Designing a nanobody against a phasin domain-containing protein

An arginine stands on one helix of our target, a phasin domain-containing protein from Alphaproteobacteria, offering both a positive tip and a long stem to pack against. Nonpolar patches, glutamates and a lysine complete the site. Nothing here is measured: all structures and outcomes come from computer prediction.

Target sequence: MIDDIENMPNGDVAVQRNLRRSFSGLRDILTRLPEDRMMEAELVAEQSKAFLETASQSRVNQTMIRSASAGLRQAAERLDDVAPRVLELCRQITDQVE

Starting nanobody: QVQLQESGGGLVQAGGSLRLSCAVSGSVFSLYTMDWYRQAPGKQRELVASLPVYGNTNYADSVKGRFTITRDNAKNTVYLQMNSLKPEDTAVYYCHAKVDELFGSPGDPDYWGQGTQVTVSS

In silico complex, binder last:
């Protein structure tokens, strides 16, 4: 169960739906990338986990959110040459929380 | 598609240890919750350990403190370290993967390995 989206401090039902939709879209793209790009795909998946873990903390502050957002967006930028929608989705994800 | 290959099973005396491995290929490993299940003769398949991408590791009560699930993302491999083995642990152990709920959509498939036999003699 993905309880942390539901437990986010500013969890609006609309925000939760948007996040789930964006993460599902991200998975669709990452799993279809060429095999030689799987390391970058793994990094994006790992940074998505780190972002959500940070954003769901009850004592999260703006500096923590900005740092986690930067990590996710930087991972996504590595794929701009073959999958620019990865960064687009990651921006949508981070914008829902920032 | 996602392929799972277990290894590391065998015969061991009670009190002994084994480490099971499950090599994962065919997708982005970090998107998956990885589980170990087991099925003893005449019993239903039961969850032994679950390692989600996000959230806490879970163990069946019967194995807590004795078994440890881990993953090595660099090797696309999940492990089950089994210590203090008992005859009751005798079963076929199955690796299982499902896209983590964080990334999942309705209807996403489960993936299963072929299983590896663990036999604990008294």
């Amino acid at each position: 169960m993905i309880d942390d989206i539901e437990n986010m401090p500013n969890g609006d039902v609309a925000v939760q739906r948007n996040l789930r939709r964006s993460f599902s879209g991200l998975r669709d793209i990452l799993t279809r990338l060429p095999e030689d790009r799987m390391m970058e795909a793994e990094l994006v998946a790992e940074q998505s986990k780190a972002f959500l873990e940070t954003a769901s903390q009850s004592r999260v502050n703006q500096t923590m959110i900005r740092s986690a957002s930067a990590g996710l967006r930087q991972a996504a930028e590595r794929l701009d040459d073959v999958a620019p929608r990865v960064l687009e989705l990651c921006r949508q994800i981070t914008d829902q929380v920032e | 598609q996602v392929q799972l290959q277990e290894s590391g099973g065998g015969l061991v005396q009670a009190g002994g240890s084994l480490r099971l491995s499950c090599a994962v290929s065919g997708s982005v490993f970090s998107l998956y919750t990885m589980d170990w299940y087991r099925q003893a003769p005449g019993k239903q398949r039961e969850l032994v350990a679950s390692l989600p991408v996000y959230g806490n590791t879970n163990y069946a009560d019967s194995v807590k403190g004795r078994f440890t699930i881990t993953r090595d993302n660099a090797k696309n491999t999940v492990y089950l370290q089994m210590n203090s083995l008992k005859p009751e642990d005798t079963a076929v152990y199955y690796c299982h993967a499902k896209v983590d709920e964080l990334f999942g959509s309705p209807g996403d498939p489960d993936y299963w390995g072929q299983g590896t036999q663990v036999t604990v003699s008294s």

Numbering runs sequentially along each chain, without an antibody scheme. Mutations always belong to the binder, and each mutant is compared with the incumbent, the best design so far.

Q: What do S27T and L31I in CDR1 do together with F103H in CDR3?

A: The mutant ranks far worse, with no reliable pose. In the incumbent, binder Phe103 rests against target Phe23, Arg27 and Ser48, and binder Leu31 against target Arg27 and Ala45, while binder Ser27 is peripheral. A polar ring or an earlier branch point could disturb that packing, but we cannot separate them.

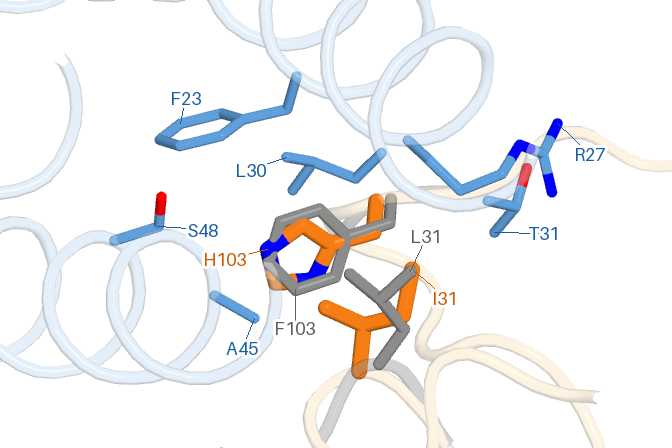
F103H and L31I overlaid on the earlier pose near target Phe23, Arg27 and Ala45, with old side chains gray, new ones orange and target residues blue. Throughout, dashed lines are the polar contacts of just the one model drawn; the text counts only contacts that most of the models share.

Q: How about V28H and S30D in CDR1, with V53Q in CDR2?

A: The predicted effect is strongly negative, and the docking becomes uncertain. Binder Val28 originally occupies a largely nonpolar patch around target Leu30, Met38 and Ala41, and binder Val53 touches target Lys49. Binder Ser30 hydrogen-bonds to target Glu42 and Glu46, which might repel an aspartate.

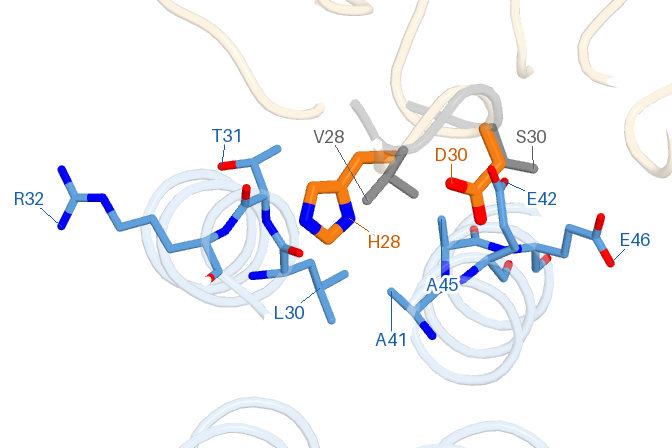
V28H and S30D overlaid on the earlier pose near target Leu30, Glu42 and Glu46.

Q: What happens with S30P alone?

A: It is predicted to weaken binding greatly, and no convincing pose emerges. The binder's serine holds target Glu42 through both backbone and side chain. Proline has neither an amide hydrogen nor a hydroxyl to donate, which probably explains the loss.

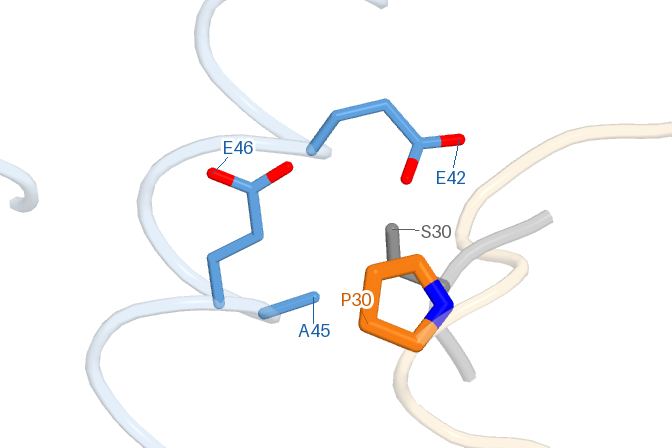
S30P beside target Glu42, Ala45 and Glu46.

Q: Where do V53G, T57P and N58K, all in CDR2, leave us?

A: The mutant ranks about the same, so the incumbent stays. Binder Gly53 gives up the backbone hydrogen bond to target Lys49 and hardly touches it, while binder Leu102 and Phe103 now pack against that lysine. Binder Pro57 makes no lasting contact, and binder Lys58 reaches target Met1. Gains and losses may cancel.

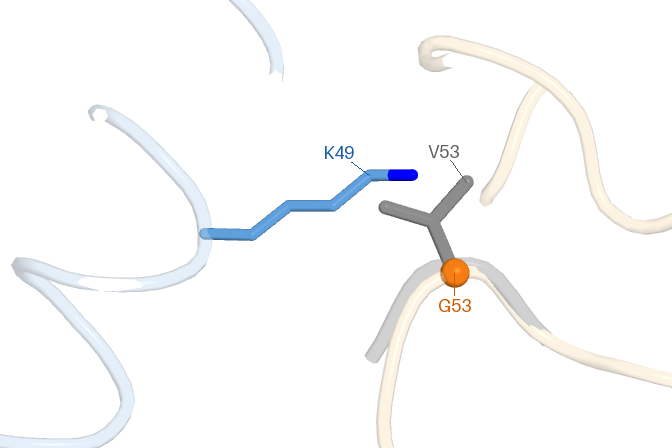
V53G beside target Lys49.

Q: What does V28N do by itself?

A: This mutant ranks far worse and cannot be placed with confidence. Asparagine is close to valine in size, but polar. The patch formed by target Leu30, Met38 and Ala41 probably offers its amide little in exchange for lost water.

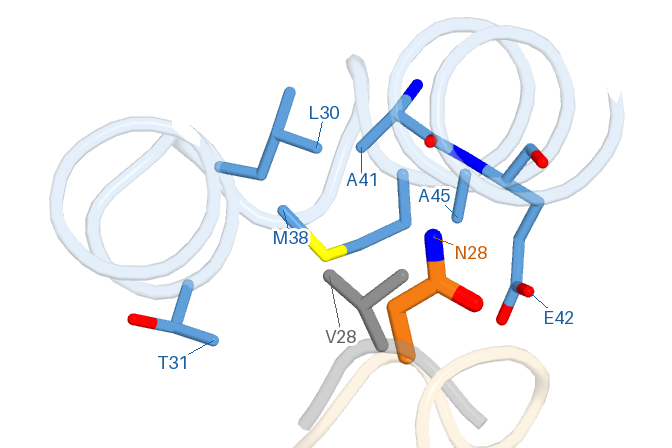
V28N overlaid on the earlier pose near target Leu30, Met38 and Ala41.

Q: And S27T and V28I, combined with E101L in CDR3?

A: The predicted effect is negative. Binder Ile28 keeps most of valine's neighbours but loses target Leu30, perhaps because the larger side chain sits differently. Binder Thr27 only grazes the target, and binder Leu101 drops glutamate's contact with target Met1. Any of these could contribute.

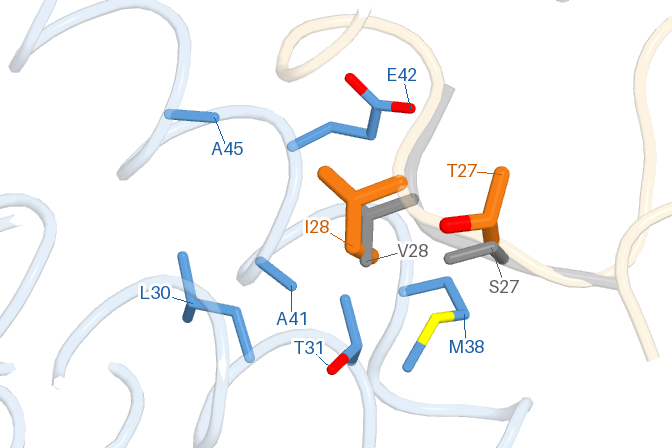
V28I and S27T near target Leu30, Thr31 and Met38.

Q: What follows from L31F, with L102I and D108F in CDR3?

A: Binding is predicted to weaken sharply, leaving no trustworthy pose. Phenylalanine cannot preserve binder Asp108's salt bridge to target Arg27, and a ring at binder position 31 may crowd the same arginine. Binder Leu102's packing on target Phe23 and Leu52 is also at stake, so the cause stays open.

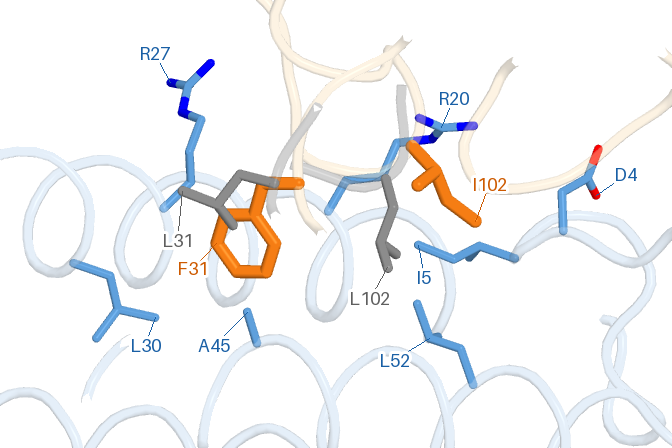
L31F and L102I near target Arg27, Ala45 and Leu52.

Q: What about V53E and G55R in CDR2, with V99I in CDR3?

A: The mutant ranks better and becomes the incumbent, carrying all three forward. Binder Glu53 packs against target Lys49, though without valine's backbone hydrogen bond, and binder Arg55 brushes target Asp4, where glycine made no steady contact. Both pair opposite charges, a plausible benefit, although no single mutation can take the credit.

Binder Ile99 keeps valine's contact with target Arg27, while binder Leu31 loses its own. Target Lys49 gains a backbone hydrogen bond from binder Ser30 and packing from binder Phe103.

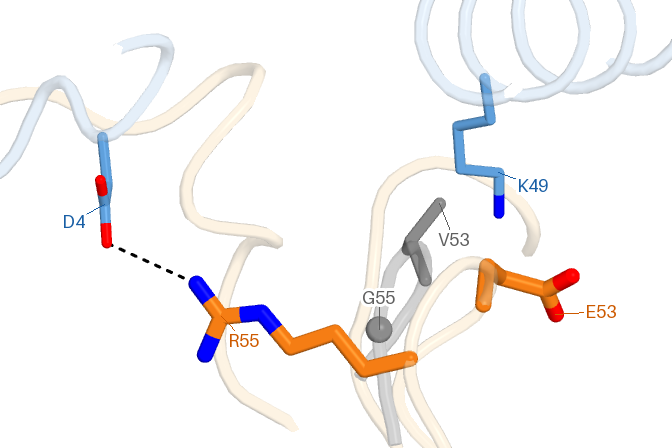
V53E and G55R beside target Lys49 and Asp4.

Q: How does F103Y fare?

A: It ranks worse. Binder Tyr103 still packs on target Phe23, Arg27 and Lys49, and now hydrogen-bonds to target Ser48 and the backbone of Ala45. Those bonds may not repay the cost of taking a hydroxyl out of water and fitting it here.

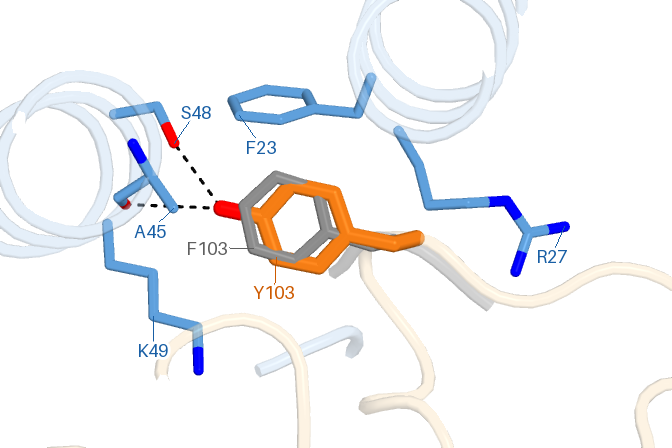
F103Y among target Phe23, Arg27, Ala45, Ser48 and Lys49.

Q: What comes of S27Y, V28P and S30D together in CDR1?

A: Their predicted effect is heavily negative, with no dependable pose. Tyrosine adds bulk at a position that scarcely meets the target, proline constrains the loop where valine fills the nonpolar patch, and aspartate replaces the serine bonded to target Glu42 and Glu46. The individual costs are unknown.

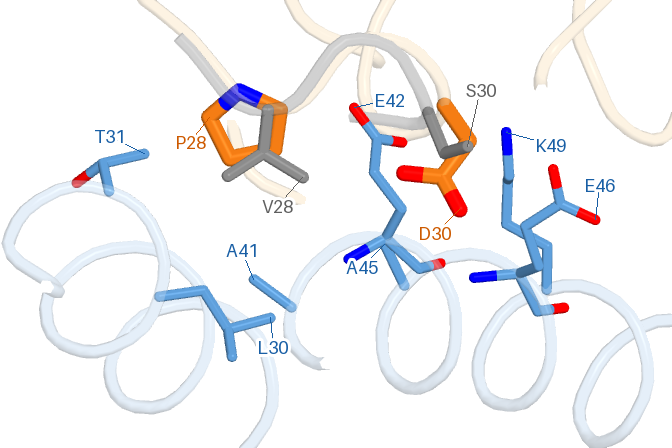
V28P and S30D overlaid on the earlier pose near target Leu30, Glu42 and Glu46.

Q: What if the only mutation is F29G, in CDR1?

A: It is predicted to weaken binding. The backbone hydrogen bond to target Glu42 survives, and binder Leu31 regains target Arg27. However, binder Ser30 loses its bond to target Glu46, and binder Ser105 its bond to target Ser24. The ring may support the loop's shape, which glycine would loosen.

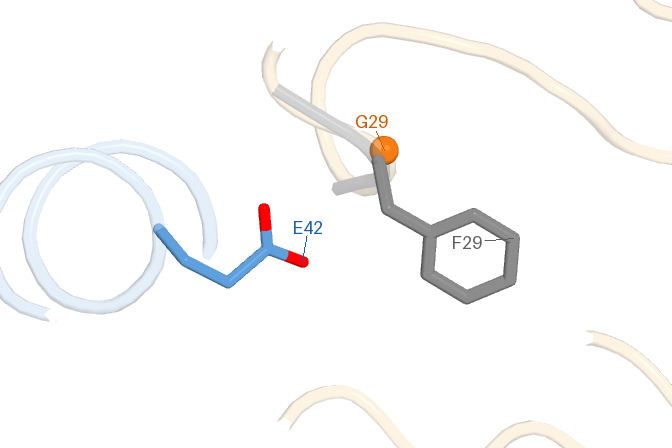
F29G beside target Glu42.

Q: And F29L, with D100S and L102R in CDR3?

A: The mutant ranks much worse and has no credible docking. In the incumbent, binder Leu102 lies among target Ile5, Phe23, Lys49 and Leu52, so arginine would bring charge into greasy surroundings beside another positive residue. Losing the Phe29 ring or the acid of Asp100, near target Lys49, could also hurt the binder.

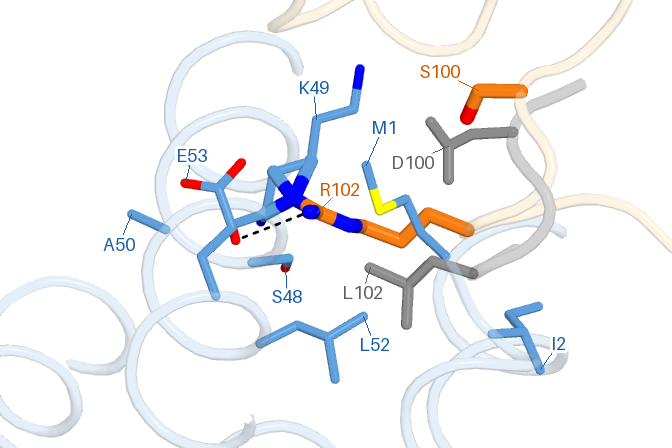
L102R and D100S near target Lys49 and Leu52.

Q: What does F103I do?

A: The predicted effect is strongly negative, and the pose is no longer certain. Isoleucine is hydrophobic too, so greasiness alone seems insufficient. A flat ring probably fits between target Phe23, Arg27, Ser48 and Lys49 in a way a branched chain cannot.

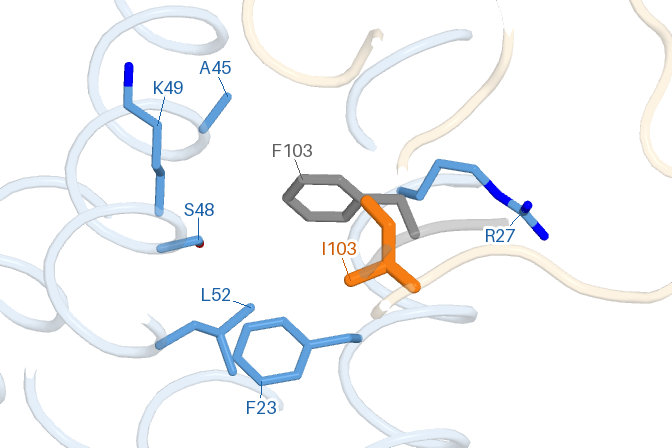
F103I near target Phe23, Arg27, Ser48 and Lys49.

Q: What about M34V, in CDR1?

A: It ranks better and joins the incumbent. Neither methionine nor valine makes steady contact with the target, so the contacts do not explain the gain. An effect on the nanobody's internal packing is one possibility.

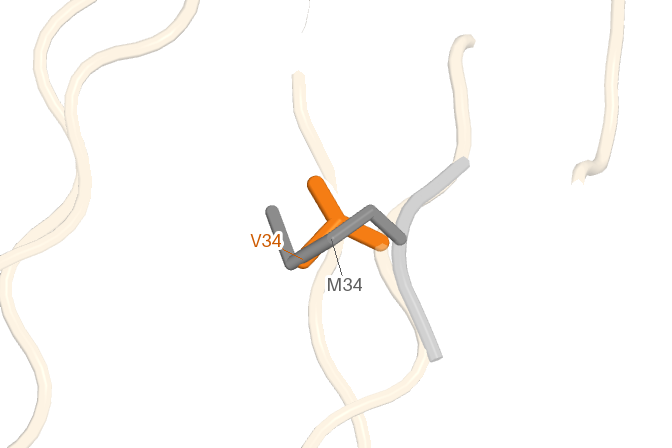
M34V, with no target residue close enough to draw.

Q: How does L102I fare on its own?

A: It is predicted to strengthen binding and is carried forward. Binder Ile102 keeps target Lys49 and Leu52 and trades Phe23 for Asp3 and Ile5, while binder Tyr54 loses target Glu53. Its branching may suit the target's N-terminal segment. This mutation also appeared with L31F and D108F, a reminder that a group's outcome need not describe each member.

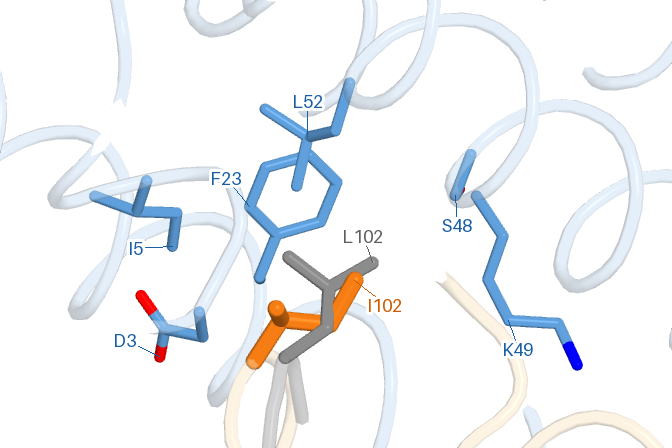
L102I among target Asp3, Ile5, Phe23, Lys49 and Leu52.

Q: What does F103Y do in this updated background?

A: Here it ranks far worse. The tyrosine again hydrogen-bonds to target Ser48 and the Ala45 backbone. Binder Asp100 gains a salt bridge to target Lys49, but binder Glu53 approaches the like-charged target Glu46, binder Ser105 loses its bond to target Arg27, and binder Ile102 shifts from target Ile5 to Phe23. Accommodating the hydroxyl appears to unsettle the surrounding interface.

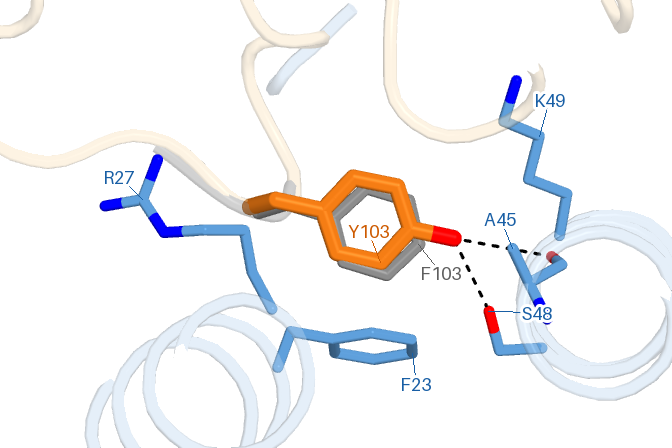
F103Y beside target Phe23, Arg27, Ala45 and Ser48.

The best design overall carries M34V, V53E, G55R, V99I and L102I. It ranks far better than the start, and its interface is predicted with confidence.

Final nanobody: QVQLQESGGGLVQAGGSLRLSCAVSGSVFSLYTVDWYRQAPGKQRELVASLPEYRNTNYADSVKGRFTITRDNAKNTVYLQMNSLKPEDTAVYYCHAKIDEIFGSPGDPDYWGQGTQVTVSS

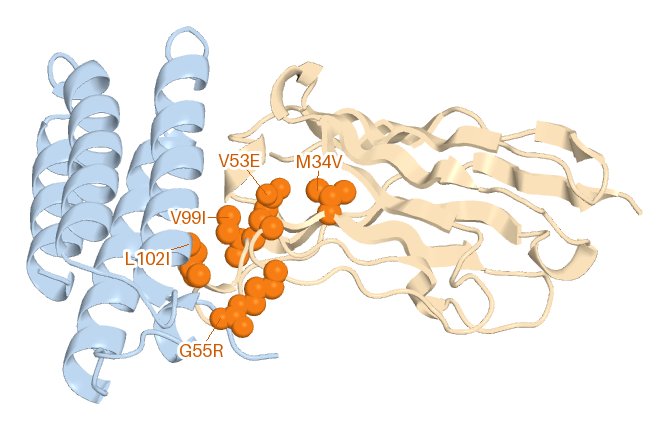
The final complex, with the target pale blue, the binder pale orange and side chains differing from the start as orange spheres.

So what does this target want? The predictions favor phenylalanine at binder position 103, against target Phe23 and Arg27, with nonpolar Ile102 beside it reaching target Ile5 and Leu52. In CDR1, they favor small, nonpolar Val28 against target Leu30, Met38 and Ala41, a retained Phe29, and Ser30 hydrogen-bonding to target Glu42, with Val34 helping away from the interface.

Around that core, the favored design matches charges: binder Glu53, Arg55 and Asp108 form salt bridges with target Lys49, Asp4 and Arg27, respectively, though none is tested alone. Binder Leu31, Ile99 and Ser105 complete the hold on target Arg27.

In the binder, the predictions argue against asparagine at 28, glycine at 29, proline at 30, and tyrosine or isoleucine at 103. Aspartate at 30 and arginine at 102 are also suspect, although they appear only alongside other mutations.